Student: The target is a MoaD/ThiS family protein from Solidesulfovibrio.

Target sequence: MSRAVSVRLLAGLARQAASAPPDGRLDLADGETVASLAARCGVDPAAVGTVLVNGRAAGPEVRLAPGDDVVFVPPITGG

Starting binder: MTEDELTQQILDNAQIAGVMASLITRVRNEPDAKSEDARRSIRLKSEIAAAAGRSVPSFTRQLREKIAAQ

In silico complex, binder last:
């Protein structure tokens, strides 16, 4: 019944996000995509490595549905 | 990199690896766990976890060297 998605921003993405949801849930906007969700969270696209939607890699154009689980993963730096 | 920055990189990469491991477990517990999509999903997460895990020794050595120089 939720019109929300679960959002998790890993590592430095959580620290950058100006609008990160406090409980990891964000109400879904009409026509929301991976790209629009990232923008609403304040995530710099250059700072994202991989996006997982329901455990599967997703491009920025992929549309989201209520109940989706979205994880933003930064690029792995090796030192 | 400062000691604090090195420490944060170690913690960040450990978090990424742990989250990937947790997501792999979830895929294995789903009804379609043996599907090609599930195997591809596990491989992707395993690659991310391995990359994060490989970088931790390098950051740890840099941190130890920085502490030793004090």
């Amino acid at each position: 019944m939720s019109r929300a998605v679960s959002v998790r921003l890993l590592a430095g993405l959580a620290r950058q996000a100006a609008s990160a949801p406090p409980d990891g849930r964000l109400d879904l906007a009409d026509g929301e995509t991976v790209a629009s969700l990232a923008a609403r969270c304040g995530v710099d696209p250059a700072a994202v490595g991989t996006v997982l939607v329901n455990g599967r890699a997703a491009g920025p154009e992929v549309r989201l549905a209520p109940g989706d689980d979205v994880v933003f993963v930064p690029p792995i730096t090796g030192g | 990199m400062t000691e604090d920055e090195l420490t944060q990189q170690i913690l960040d990469n450990a978090q990424i690896a742990g989250v990937m491991a947790s997501l792999i477990t979830r895929v294995r517990n789903e009804p379609d766990a043996k599907s090609e999509d599930a195997r591809r999903s596990i491989r992707l997460k395993s690659e991310i976890a391995a990359a994060a895990g490989r970088s931790v020794p390098s950051f740890t050595r840099q941190l130890r060297e920085k502490i030793a120089a004090q």

Tutor: All structures and binding effects here are computed rather than measured.

Student: What does Asp12Pro/Asp37Glu do to the binder?

Tutor: Predicted binding is greatly reduced. In the parent, meaning the best design so far, Asp12 and Asp37 form salt bridges with target Arg15 and Arg56, respectively. The variant has no reliable docking position. Proline probably disrupts the first helix, though Glu37 may contribute.

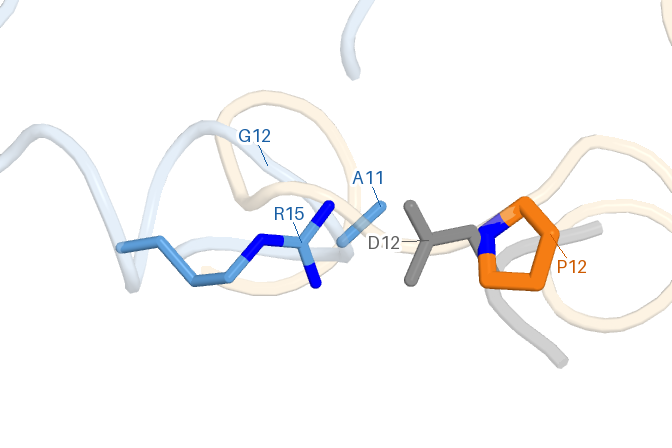
Asp12Pro on the parent's pose near target Ala11, Gly12 and Arg15, with the old side chain gray, the new orange and target residues blue. Here and below, any dashes link polar atoms that lie close in one sampled model; the text follows the consensus of the predictions, so the two can differ.

Student: And Val19Ile/Leu23Arg?

Tutor: It is far inferior by the score. The parent's Val19 rests against target Leu10, and its Leu23 grazes target Leu52. The variant's placement is uncertain, perhaps because extra bulk and charge suit this hydrophobic patch poorly.

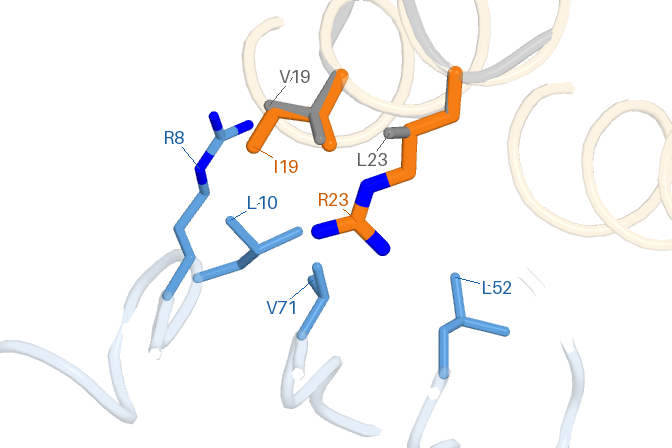
Val19Ile/Leu23Arg on the parent's pose, with target Arg8, Leu10, Leu52 and Val71.

Student: What about Val27Ile/Lys45Leu?

Tutor: Predicted binding is greatly improved, and this becomes the parent. Binder position 45 trades a hydrogen bond to the target's Gly55 backbone for packing against its Leu52. Ile27 reaches target Gly55, where valine had no steady contact. Binder Glu30 also gains a salt bridge to target Arg56, while some contacts with the target's tail disappear. Better hydrophobic coverage plausibly helps, but neither replacement can be credited alone.

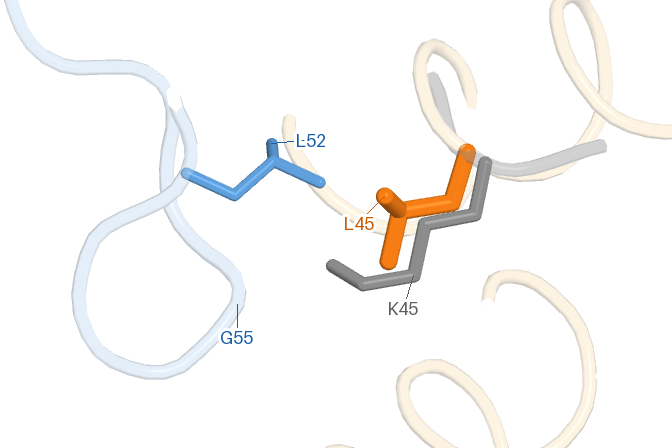
Lys45Leu beside target Leu52 and Gly55.

Student: How does Ala38Gly/Leu45Phe fare?

Tutor: It is inferior by the score. Phe45 keeps target Leu52 and adds target Gly55, but binder Met20 and Ile27 lose their hold on those same residues, and binder Arg26 loses its salt bridge to target Asp69. Gly38 gives up a faint touch on target Arg56. The ring may crowd its neighbors, and glycine may loosen the second helix.

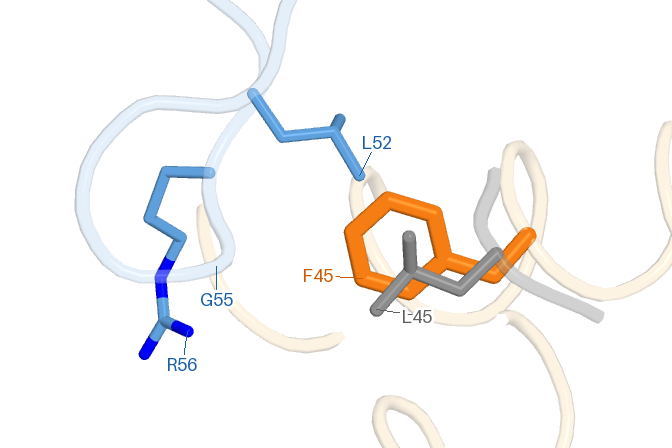
Leu45Phe with target Leu52, Gly55 and Arg56.

Student: And Leu45Phe/Ala52Arg?

Tutor: Predicted binding is sharply reduced. Phe45 again adds target Gly55. Arg52 keeps alanine's contact with target Ile76 and hydrogen-bonds to the target backbone at Pro74 and Pro75. However, binder Ile16 and Ile48 come off target Ile76, and binder Ser55 loses its bond to target Thr77. The larger side chains seem to displace more useful contacts.

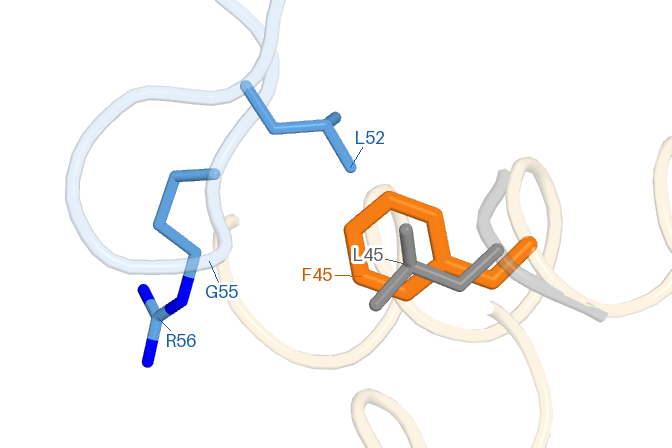
Leu45Phe alongside target Leu52, Gly55 and Arg56.

Student: What happens with Met20Trp/Ser41Thr/Ile48Gln/Phe59Ile?

Tutor: By the score, it is far inferior. Binder position 20 shifts from target Leu52 to Ile76, and Gln48 swaps packing on target Thr50 and Ile76 for a hydrogen bond to that threonine. Thr41 adds a bond to the target's Ala57 backbone, while Ile59 keeps target Gly78 but loses Gly79. Other packing on target Leu10 and Leu52 also goes, suggesting that the polar bonds cannot repay the lost hydrophobic coverage.

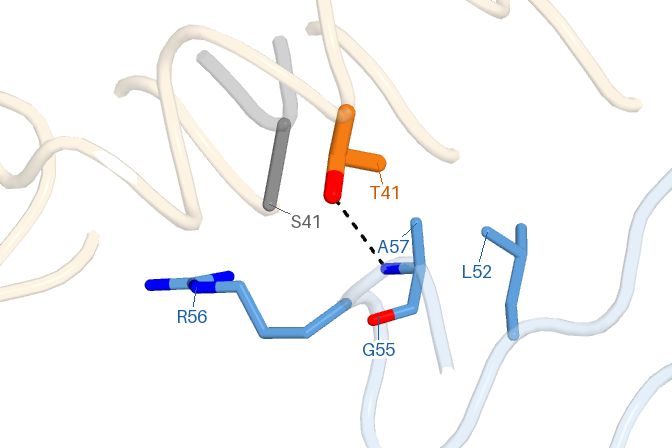
Ser41Thr with target Leu52, Gly55, Arg56 and Ala57.

Student: What about Leu44Met/Phe59Asp?

Tutor: Predicted binding is essentially unchanged, so the parent stays. Met44 settles against target Ala57, which leucine only brushed, while Asp59 abandons the target's terminal Gly78 and Gly79. A few contacts elsewhere vanish too. Either the lost contacts matter little or the effects offset each other.

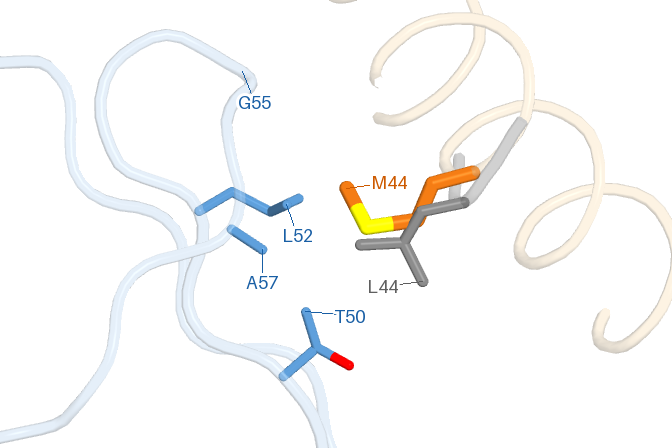
Leu44Met near target Thr50, Leu52, Gly55 and Ala57.

Student: And Gln15Glu/Ala51Arg/Ser55Asn?

Tutor: This variant is superior by the score and becomes the parent. The new side chains keep the old partners: Glu15 meets target Leu10 and the Ala11 backbone, Arg51 lies against target Ile76, and Asn55 bonds to the target's Thr77 backbone. Binder Phe59 loses target Gly78. These contacts do not explain the gain.

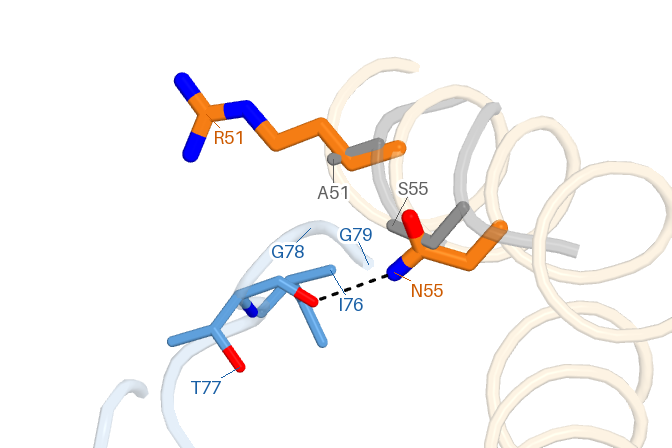
Ala51Arg/Ser55Asn beside target Ile76, Thr77, Gly78 and Gly79.

Student: How about Ser22Ala/Ser41Ala/Leu45Met/Arg51Ala?

Tutor: Predicted binding is greatly reduced. The alanines change few direct contacts, and Met45 adds target Gly55 to Leu52. Meanwhile binder Ile27 loses target Gly55, binder Glu15 loses target Leu10, and binder Glu30 loses its salt bridge. As with phenylalanine, a longer reach at binder position 45 may disturb neighbors, though the effect is not isolated.

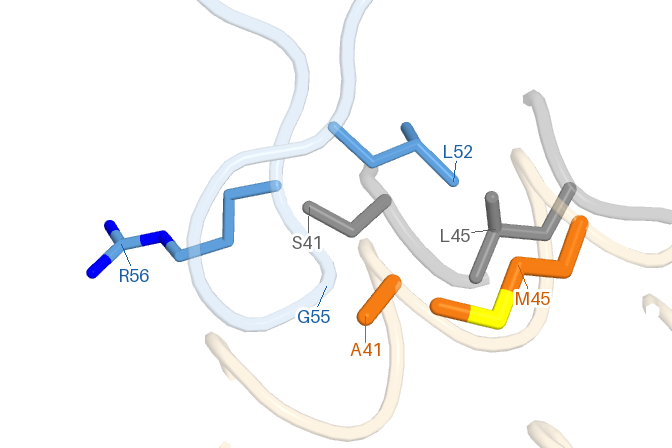
Ser41Ala/Leu45Met with target Leu52, Gly55 and Arg56.

Student: What does Lys34Asp/Ser41Ala do?

Tutor: It is far inferior by the score, with no dependable bound arrangement. The parent's Lys34 sits in a loop without steady target contact, and its Ser41 only skims target Gly55 and Arg56, so the contacts offer no explanation.

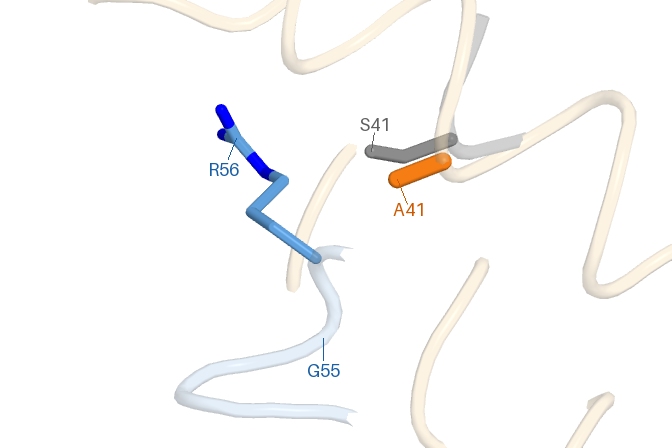
Ser41Ala on the parent's pose, near target Gly55 and Arg56.

Student: And Gln8Pro/Ala38Leu?

Tutor: Predicted binding is strongly reduced, and the variant cannot be placed reliably. In the parent, Gln8 leans on target Arg15 and Ala38 lightly meets target Arg56. Proline may break the first helix, or leucine may be too bulky at its site.

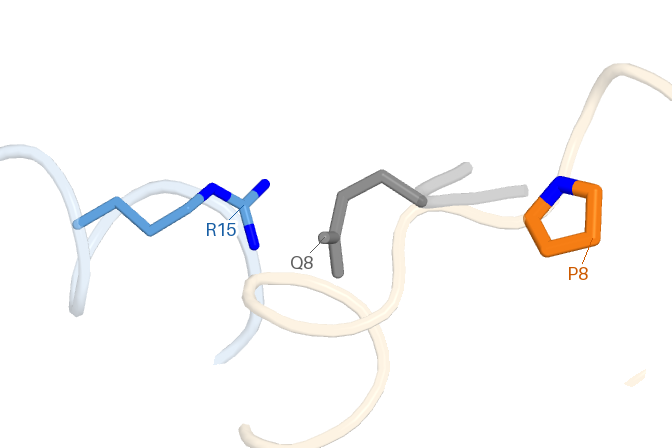
Gln8Pro on the parent's pose, beside target Arg15.

Student: What about Glu15Asp/Asp37Leu/Ile48Leu/Phe59Leu?

Tutor: It is far inferior by the score, and its docking is unresolved. Leu37 cannot keep the salt bridge to target Arg56, and the shorter Asp15 may miss target Leu10 and Ala11. The other leucines reshape side chains that met target Thr50, Ile76 and Gly79. Any of these could contribute.

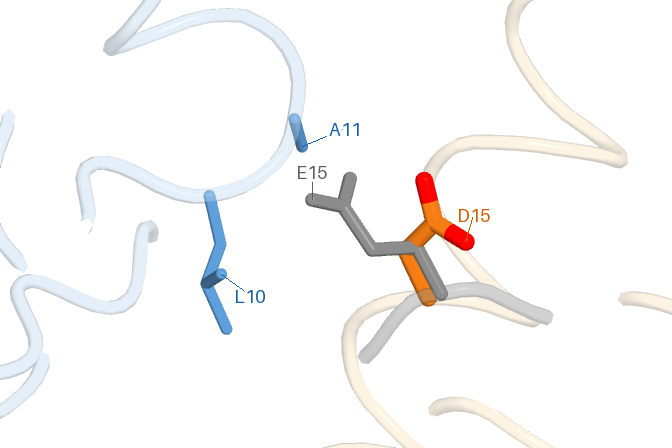
Glu15Asp on the parent's pose, with target Leu10 and Ala11.

Student: And Asp12Tyr/Glu15Pro/Ile48Val?

Tutor: Predicted binding is greatly reduced, with no trustworthy pose. Tyr12 removes the charge paired with target Arg15, Pro15 probably distorts the helix facing target Leu10 and Ala11, and Val48 offers less surface to target Thr50 and Ile76.

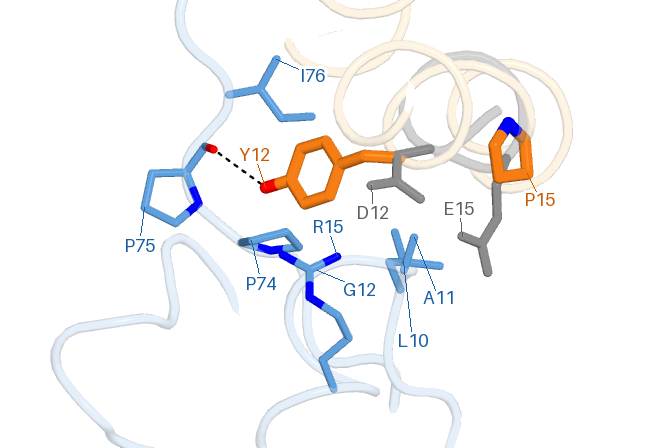
Asp12Tyr/Glu15Pro with target residues including Leu10, Ala11, Arg15 and Ile76.

Student: How does Ile27Phe/Glu30Tyr/Asp37Tyr/Gln62Ala fare?

Tutor: The variant is far inferior by the score and has no clear placement. Binder Glu30 and Asp37 both pair with target Arg56 in the parent, so losing their charges is a plausible cause. Phe27 also adds bulk beside target Gly55, whereas the parent's Gln62 hardly reaches target Gly79.

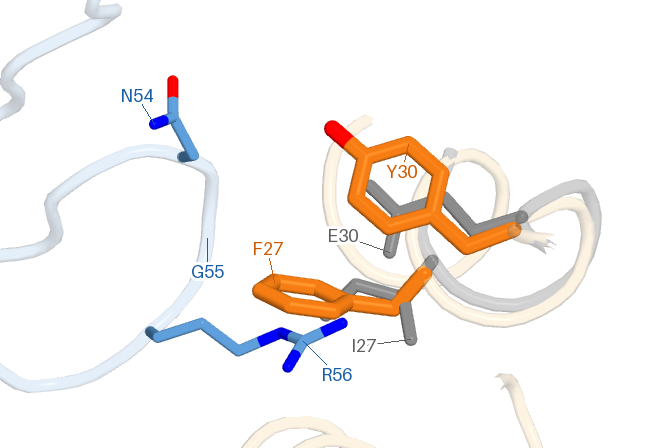
Ile27Phe/Glu30Tyr on the parent's pose, near target Asn54, Gly55 and Arg56.

Student: What about Met20Gln/Glu30Gln/Leu45Glu?

Tutor: Predicted binding is reduced. Gln20 only grazes target Leu52, where methionine packed, and Glu45 puts a charge against that leucine. Gln30 holds target Arg56 by a hydrogen bond instead of a salt bridge. New packing by binder Leu23 and Arg26 apparently does not make up for the poorer chemical match.

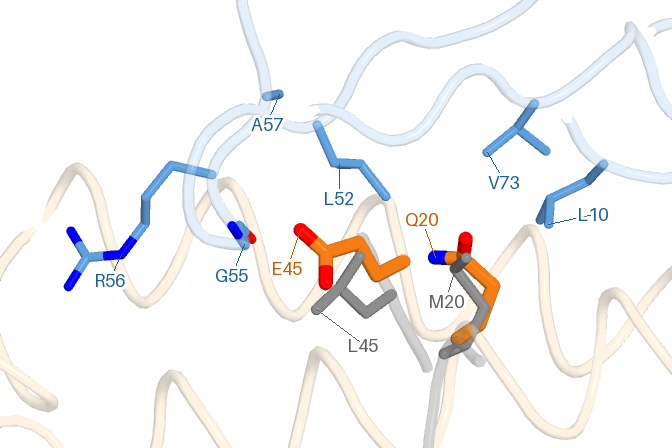
Met20Gln/Leu45Glu with target residues including Leu10, Leu52 and Val73.

Student: And Glu15Val/Val19Leu/Leu23Ala/Ile48Trp?

Tutor: By the score, it is far inferior. Trp48 spreads over target Gly49, Thr50 and Val73 through Ile76, Leu19 adds target Leu52, and Ala23 keeps target Gly55. But Val15 loses the bond to the target's Ala11 backbone, binder Ile16 leaves target Leu10 and Ala11, and binder Gln8 leaves target Arg15. The added bulk may push the first helix out of place.

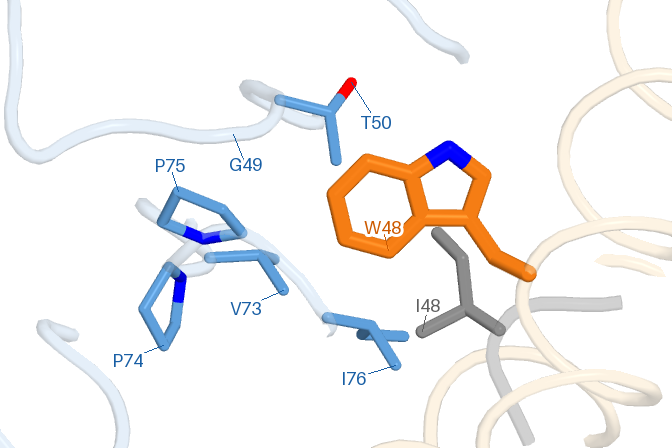
Ile48Trp with target Gly49, Thr50 and Val73 through Ile76.

Student: What does Lys34Asp/Ser41Ala/Leu44His/Pro57Val do?

Tutor: Predicted binding is improved, making this the parent. Binder Ala41 and Ile27 now press against target Arg56, although binder Asp32 loses a salt bridge to it and some packing elsewhere goes. His44, like leucine, only brushes the target, and Asp34 and Val57 make no steady contact. Since Lys34Asp/Ser41Ala alone is far inferior, His44, Val57 or both must make the difference. Removing a proline may steady the second helix.

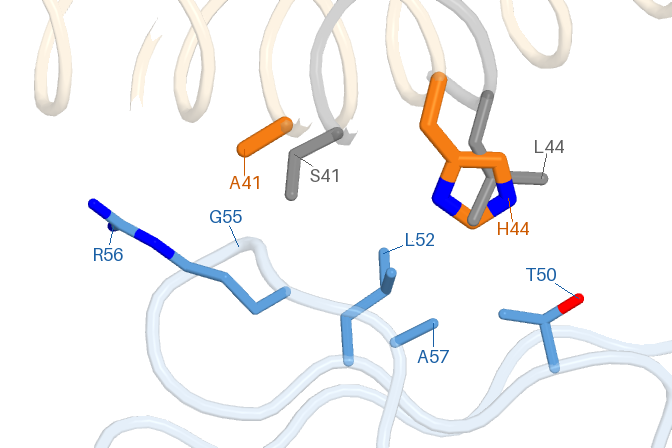
Ser41Ala/Leu44His near target Thr50, Leu52, Gly55, Arg56 and Ala57.

Student: And Ala38Ile/Phe59Leu?

Tutor: It is far inferior by the score, with uncertain docking. The parent's Ala38 skims target Arg56, and its Phe59 touches target Gly79. Because an earlier variant tolerates Asp59 and another with Leu38 also loses its pose, bulk at binder position 38 is the likelier cause.

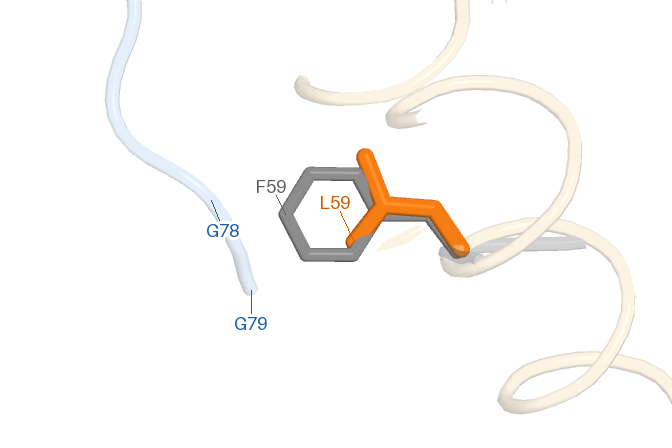
Phe59Leu on the parent's pose, beside target Gly78 and Gly79.

Student: Which design is best overall?

Tutor: The one carrying Val27Ile/Lys45Leu, Gln15Glu/Ala51Arg/Ser55Asn and Lys34Asp/Ser41Ala/Leu44His/Pro57Val. It is far superior to the start by the score, and its interface is predicted with confidence.

Final binder: MTEDELTQQILDNAEIAGVMASLITRIRNEPDADSEDARRAIRHLSEIAARAGRNVVSFTRQLREKIAAQ

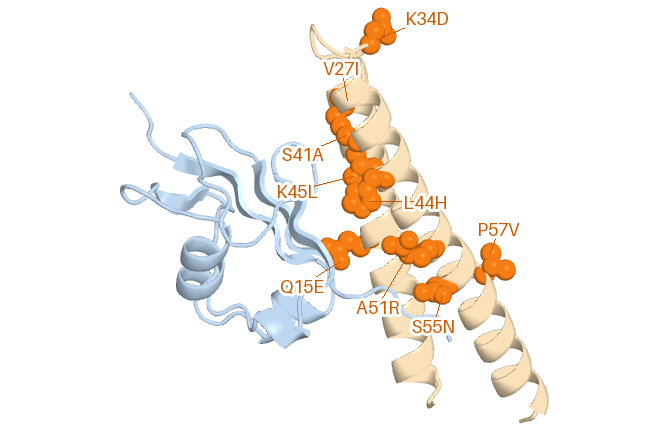
The final complex, with the target pale blue, the binder pale orange and side chains that differ from the start as orange spheres.

Student: What does this target want from a binder?

Tutor: The predictions favor medium-sized hydrophobic side chains at the center: binder Ile16 and Val19 on target Leu10, binder Met20 and Leu45 on target Leu52, and binder Ile16 and Ile48 on target Ile76. Around them they favor complementary charges, with binder Asp12 facing target Arg15, binder Arg26 facing target Asp69, and binder Glu30 and Asp37 facing target Arg56, against which binder Ile27 and Ala41 also rest. Polar side chains at binder positions 15 and 55 bond to the target backbone at Ala11 and Thr77.

They disfavor helical prolines, loss of those acidic groups, polar replacements in the hydrophobic center, and extra bulk at binder positions 38, 45, 48 and 52, even when it adds contacts. Because every variant combines replacements, these preferences for individual positions remain inferences.